# A minibinder for a Streptomyces carrier domain-containing protein

The binder covers a mostly helical surface of the target, a carrier domain-containing protein from Streptomyces. Leucine, isoleucine and methionine side chains form a nonpolar patch there, bordered by polar and charged residues.

Target sequence: MAIHRKHSAVPEALGQIWCRTLKVDSVDADSDFFGLGGHSLLAIRVSMLAAKEFSVDVPAADLLTDSLFSSMVERIEAASQRTETAELATTSTGTEA

Starting 74-residue binder: SNPAVETLKLIYLVAPGYEPEDVKDVLREFLKDNDPDEVLEMAKEVIKEEGGDPEDAREFLSIVKEVVEEVKNQ

Computed backbone of the complex, before any changes:
């Protein structure tokens, strides 16, 4: 089920974060963070950069345990949808009076 | 609970394996979204809760203090 069709924004922006941090020219869906030369401190940095870029929580522990690029994209897309849904629910509750 | 505290805890736990300048770079990024005065207190609490090698704790706190001062001087 597509999550509101935001797919093109996350992979491109996250890919740029990985490339700059890991000093590689490109990444693709099958790229592994540690396979590209990443390590724990860089995983923390990438996760903080992603959290700011996409305005969602991006726990570094998740990248440390599942280091596939496409997995990180999916986690960010899911987190963005949950935030949007929670904001709508809060707004709906406030107007229901 | 607090995502900022969890992030700082991870930085503290991994810091002994890295050069101080690399740890500072990550802390500079951390401080872009966190109040420098709160971060220093947060670091003290992380050290208290996690424990560890006292020399590592002192070095981490020293690094945090340096970056906090750097950010406050803008």
């Amino acid at each position: 089920m597509a999550i509101h069709r935001k797919h093109s924004a996350v992979p491109e922006a996250l890919g740029q974060i990985w490339c700059r941090t890991l000093k590689v020219d490109s990444v693709d869906a099958d790229s592994d963070f540690f396979g590209l030369g990443g390590h724990s401190l860089l995983a923390i940095r990438v996760s903080m950069l992603a959290a700011k870029e996409f305005s969602v929580d991006v726990p570094a522990a998740d990248l440390l345990t599942d280091s596939l690029f496409s997995s990180m994209v999916e986690r960010i897309e899911a987190a963005s949808q949950r935030t949007e849904t929670a904001e709508l629910a809060t707004t709906s509750t406030g107007t229901e009076a | 609970s607090n995502p900022a505290v969890e992030t700082l805890k991870l930085i503290y736990l991994v810091a002994p394996g890295y050069e101080p300048e690399d740890v500072k770079d990550v802390l500079r990024e951390f401080l872009k979204d966190n109040d420098p005065d709160e971060v220093l207190e947060m670091a003290k609490e992380v050290i208290k809760e996690e424990g560890g090698d006292p020399e590592d704790a002192r070095e981490f706190l020293s690094i945090v203090k340096e970056v906090v001062e750097e950010v406050k001087n803008q």

All structures and effects on binding described here are computational predictions, not measurements. Each design mutates the template, meaning the best binder so far.

## Helices and loop over the nonpolar patch

Under P3H and V14I, predicted binding to the target is impaired. Binder His3 hydrogen-bonds to target Asp57, which proline only grazed, and Ile14 presses on target Ser40, Leu41 and Ile44, which valine hardly reached. Binder Asp25, however, loses its backbone hydrogen bond to target Arg45. Neither mutation can be blamed separately.

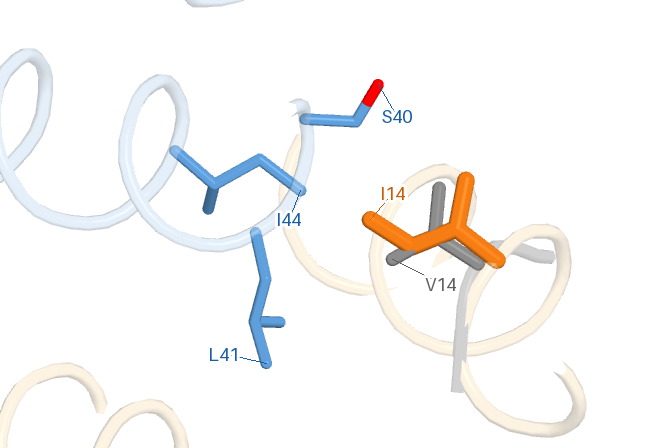
V14I beside target Ser40, Leu41 and Ile44, with the old side chain gray, the new one orange and target residues blue. Dashes in these pictures mark polar contacts in a single prediction; the text follows the consensus of the predictions, so the two can differ.

V23A with E29Y is predicted to bind far more weakly than the template. Binder position 23 still just brushes target Leu41. Glu29 lay against target Met48 and Leu49, whereas Tyr29 keeps only Leu49, suggesting that a rigid ring fits poorly. The backbone bond from binder Asp25 to target Arg45 again disappears.

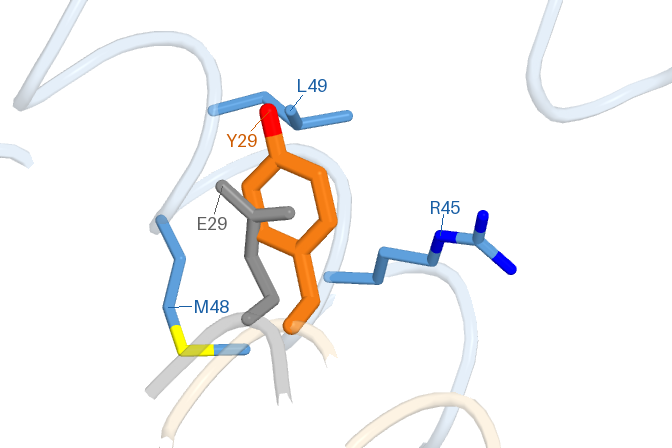
E29Y with target Arg45, Met48 and Leu49.

There is reason to expect that Y18W with E29V makes binding far weaker. In the template, binder Tyr18 rests on target His39 and Leu41 and hydrogen-bonds to His39 and the Ser40 backbone. The new design cannot be placed reliably, so its contacts offer no explanation.

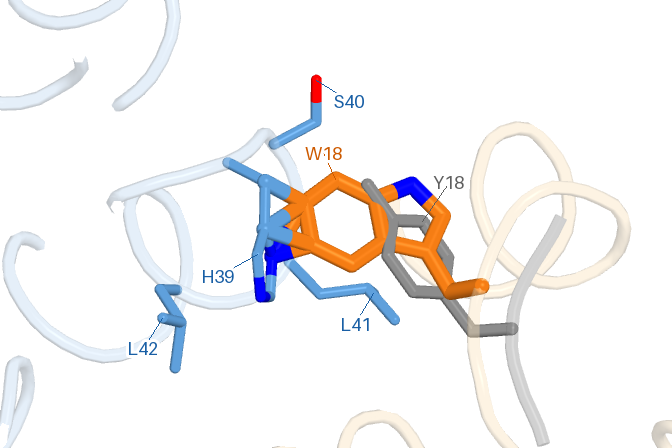
Y18W with target His39, Ser40, Leu41 and Leu42.

E29Q on the binder brings predicted binding up relative to the template. Glutamine lies on target Met48 and Leu49 as glutamate did, and binder Pro3 settles against target Asp57. A neutral amide probably costs less to pull out of water beside nonpolar side chains than a carboxylate does. This design becomes the template.

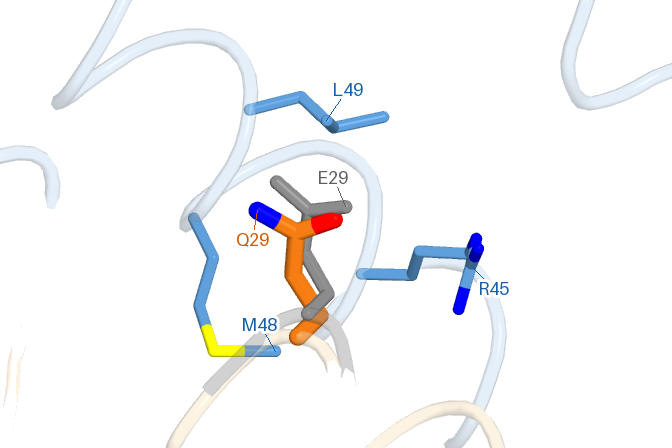
E29Q beside target Arg45, Met48 and Leu49.

With K9R and Y18F, modelled binding improves. Binder position 9 makes no lasting target contact either way. Phe18 gives up tyrosine's hydrogen bonds but stays against target His39 and Leu41, while binder Leu10 gains contact with target Leu64. The hydroxyl appears dispensable, though the credit cannot be divided. Both mutations carry forward.

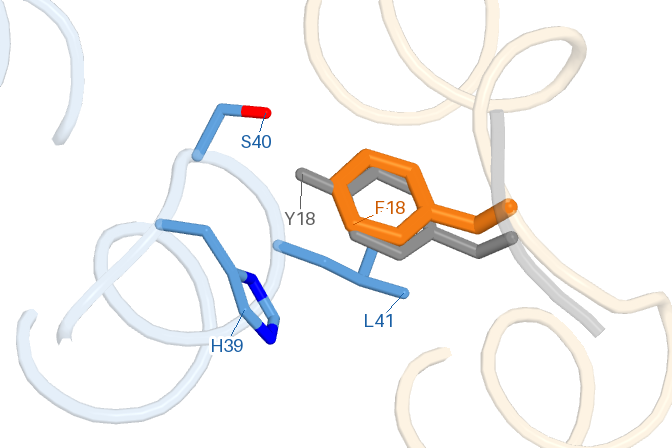
Y18F beside target His39, Ser40 and Leu41.

Computed binding under V14I and V68A is impaired. Binder Val14 touches target Ser40, and isoleucine extends that contact to Leu41 and Ile44. Binder position 68, in helix 4, has no stable target partner. The extra methyl group may crowd the interface, or alanine may loosen the binder's fold.

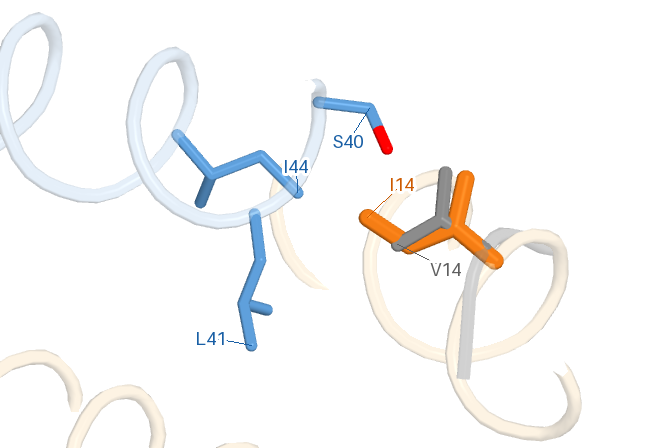
V14I with target Ser40, Leu41 and Ile44.

Against the template, V14M with Q29Y is far weaker in prediction. Binder Met14 touches target Ser40 as valine did. In this template, Gln29 hydrogen-bonds to the side chain and backbone of target Arg45 and covers Met48 and Leu49. Tyr29 leans on Arg45 and Leu49 but loses those bonds and Met48, a plausible part of the cost.

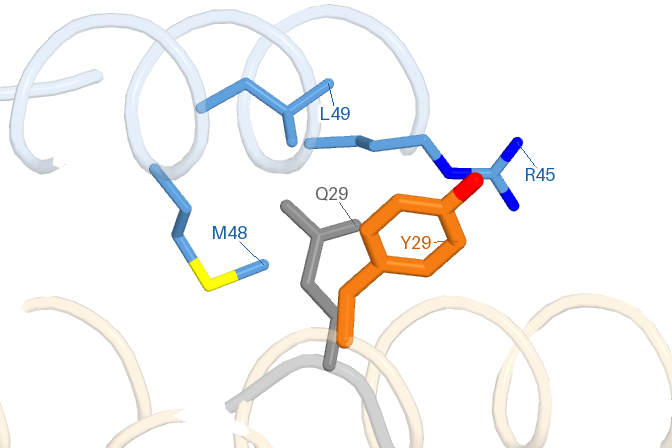
Q29Y beside target Arg45, Met48 and Leu49.

D22N with Q29M is expected to make binding neither appreciably stronger nor weaker. Binder position 22 still skims target Leu41. Met29 lies along target Arg45, Met48 and Leu49 without hydrogen bonding, and binder Asp33 loses its packing against target Lys52. A flexible nonpolar chain may make up for the missing bonds. The template is unchanged.

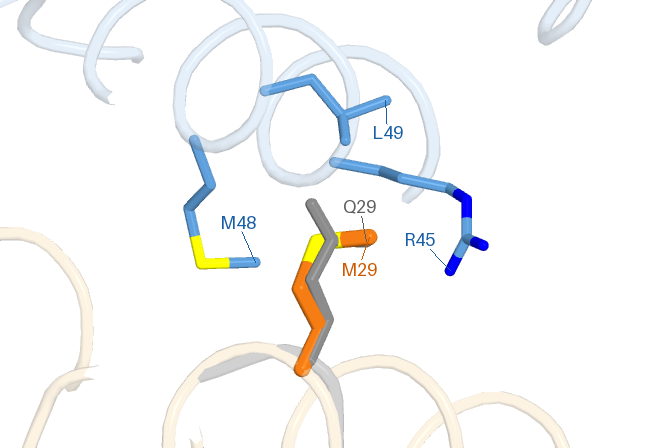
Q29M beside target Arg45, Met48 and Leu49.

## Helix 1 and the target's Asp57 loop

E6R and E38A on the binder move predicted binding up. Glu6 had no persistent target contact, but Arg6 forms a salt bridge with target Asp57 and rests on Pro59, while binder Pro3 lets go of Asp57. Binder position 38 stays out of steady contact. Pairing opposite charges is the likely benefit, although E6R is not tested alone. Both mutations join the template.

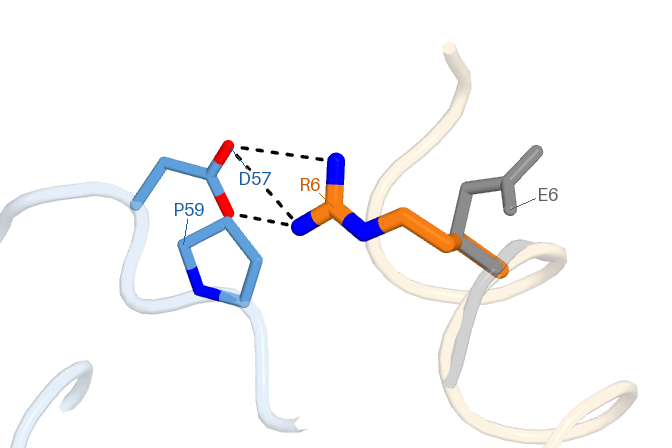
E6R with target Asp57 and Pro59.

## Around target His39 and Leu41

With F18H and V26F, predicted binding suffers badly. Binder Phe18 and Val26 both meet target Leu41 in the template, but this design has no dependable modelled position. A more polar ring at 18 or excess bulk at 26 could be responsible.

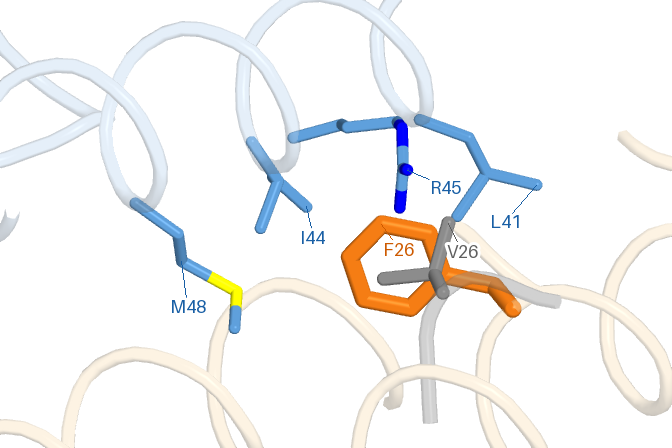
V26F with target Leu41, Ile44, Arg45 and Met48.

Under R6E and F18H, computed binding is severely impaired. Binder Glu6 loses arginine's salt bridge to target Asp57 and its contact with Pro59, returning a negative charge to an acidic neighborhood. His18 keeps contact with target His39 and Leu41 and adds a hydrogen bond to Ser40. That bond does not rescue the design, and histidine's polarity may itself be costly.

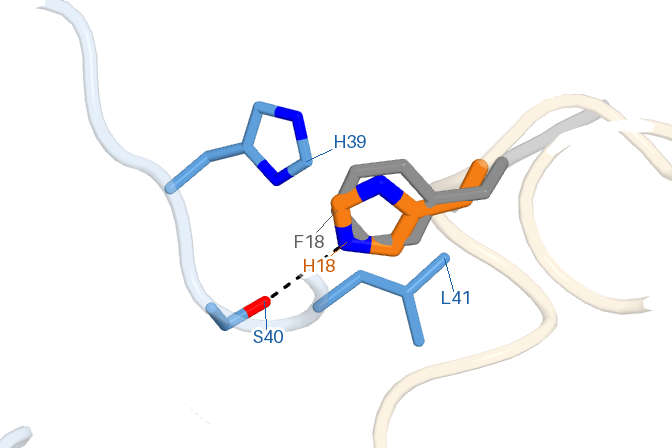
F18H beside target His39, Ser40 and Leu41.

V14M with D25M comes out far weaker than the template in modelled binding. Binder Val14 now sits against target Ser40 and Leu41, and Asp25 only grazes target Arg45. With both changed to methionine, no trustworthy bound arrangement emerges, leaving the cause open.

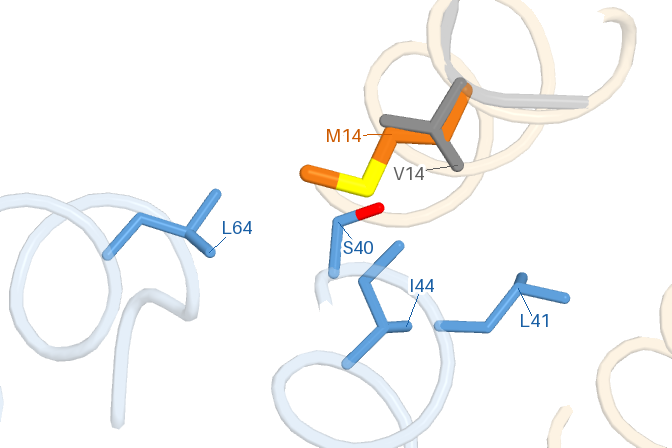
V14M laid onto the template's pose, with target Ser40, Leu41, Ile44 and Leu64.

There is reason to expect that F18V with V26A weakens binding greatly. Both mutations shrink binder side chains that cover target Leu41. Too little nonpolar surface may remain to hold it, but the design's placement is too uncertain to show this.

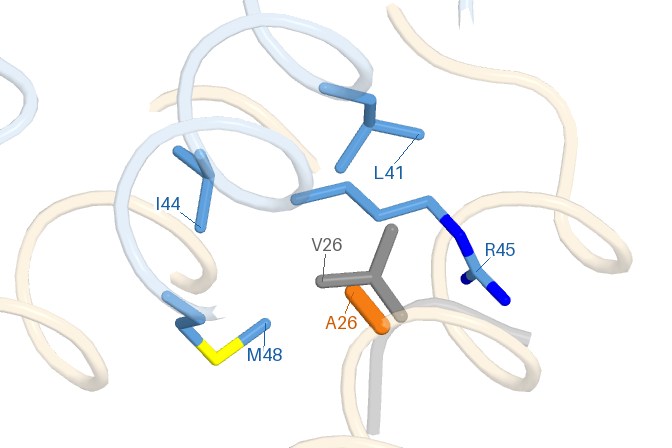
V26A laid onto the template's pose, with target Leu41, Ile44, Arg45 and Met48.

V23M on the binder takes predicted binding down. Valine scarcely reaches target Leu41, whereas methionine lies against it. The added contact does not explain the decline, though immobilizing a long, flexible chain may cost more than it returns.

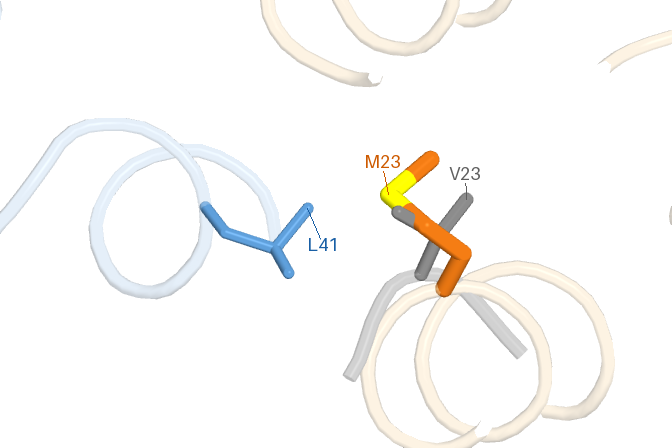
V23M beside target Leu41.

## Around target Met48 and Lys52

With D33Y, computed binding suffers. Binder Asp33 forms a salt bridge with target Lys52. Tyrosine still touches that lysine and also reaches target Met48, but it carries no charge. The ion pair appears to be worth more than the extra packing.

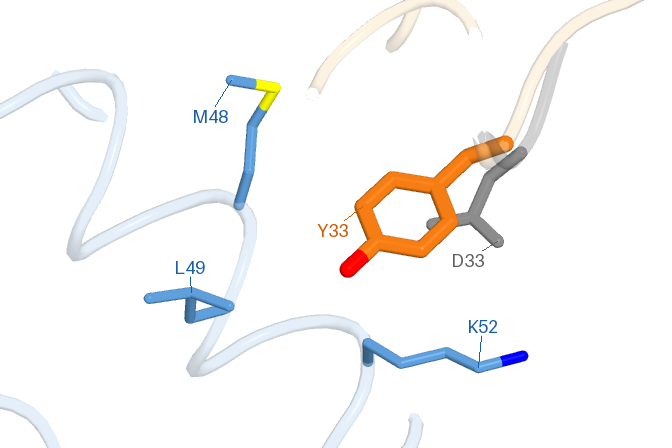
D33Y with target Met48, Leu49 and Lys52.

Under I11M and L31M, predicted binding is essentially preserved. Binder Met11 keeps isoleucine's contact with target Ile44 and extends to Met48, while binder position 31 has no consistent target contact before or after. These nonpolar exchanges seem tolerated, and neither is carried forward.

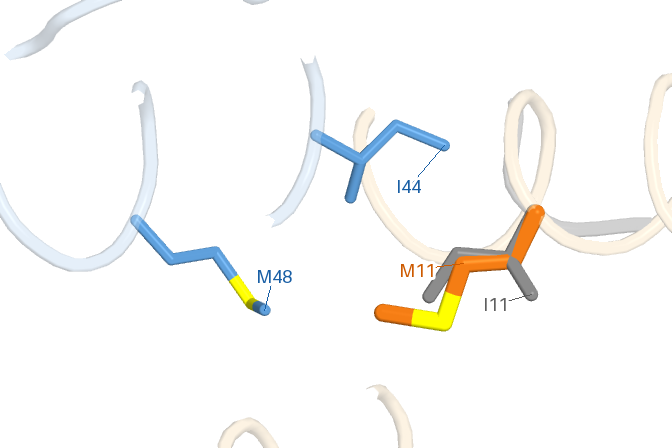
I11M beside target Ile44 and Met48.

## The whole interface

The best design overall carries E6R, K9R, Y18F, E29Q and E38A. It is predicted to bind far better than the starting binder, and its interface is modelled with confidence.

Final sequence: SNPAVRTLRLIYLVAPGFEPEDVKDVLRQFLKDNDPDAVLEMAKEVIKEEGGDPEDAREFLSIVKEVVEEVKNQ

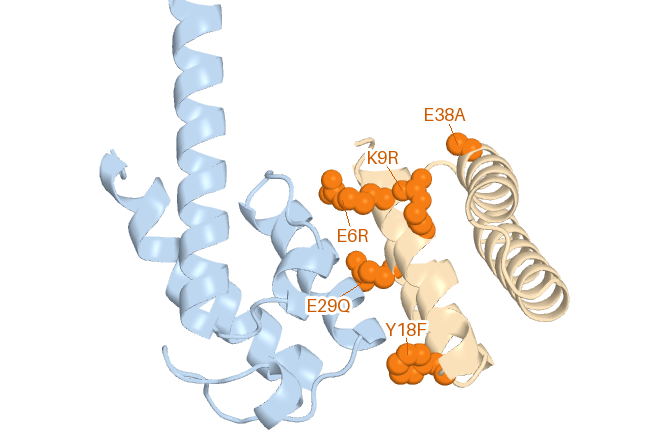
The final complex, with the target pale blue, the binder pale orange and side chains that differ from the start as orange spheres.

The predictions favor a closely fitted, largely nonpolar center. On binder helix 1, Thr7 meets target Met48, Leu10 meets Ile44, Ala60 and Leu64, and Ile11 meets Ile44. On binder helix 2, Phe30 also covers target Met48. Target Leu41 is held by compact valines at binder positions 14 and 26 and by a phenyl ring at 18, which also lies against target His39. Binder position 29 does best with an uncharged, flexible chain, such as glutamine or methionine, spanning target Met48 and Leu49.

At the rim, the predictions favor complementary charges: a positive side chain at binder position 6 for target Asp57, and a negative one at 33 for target Lys52.

They disfavor methionine at binder position 23 and tyrosine at 33. Designs with larger residues at 14, tryptophan, histidine or valine at 18, phenylalanine or alanine at 26, or tyrosine or valine at 29 also fare worse, although that evidence comes from paired mutations. On this surface, extra contact alone is a poor guide to predicted binding.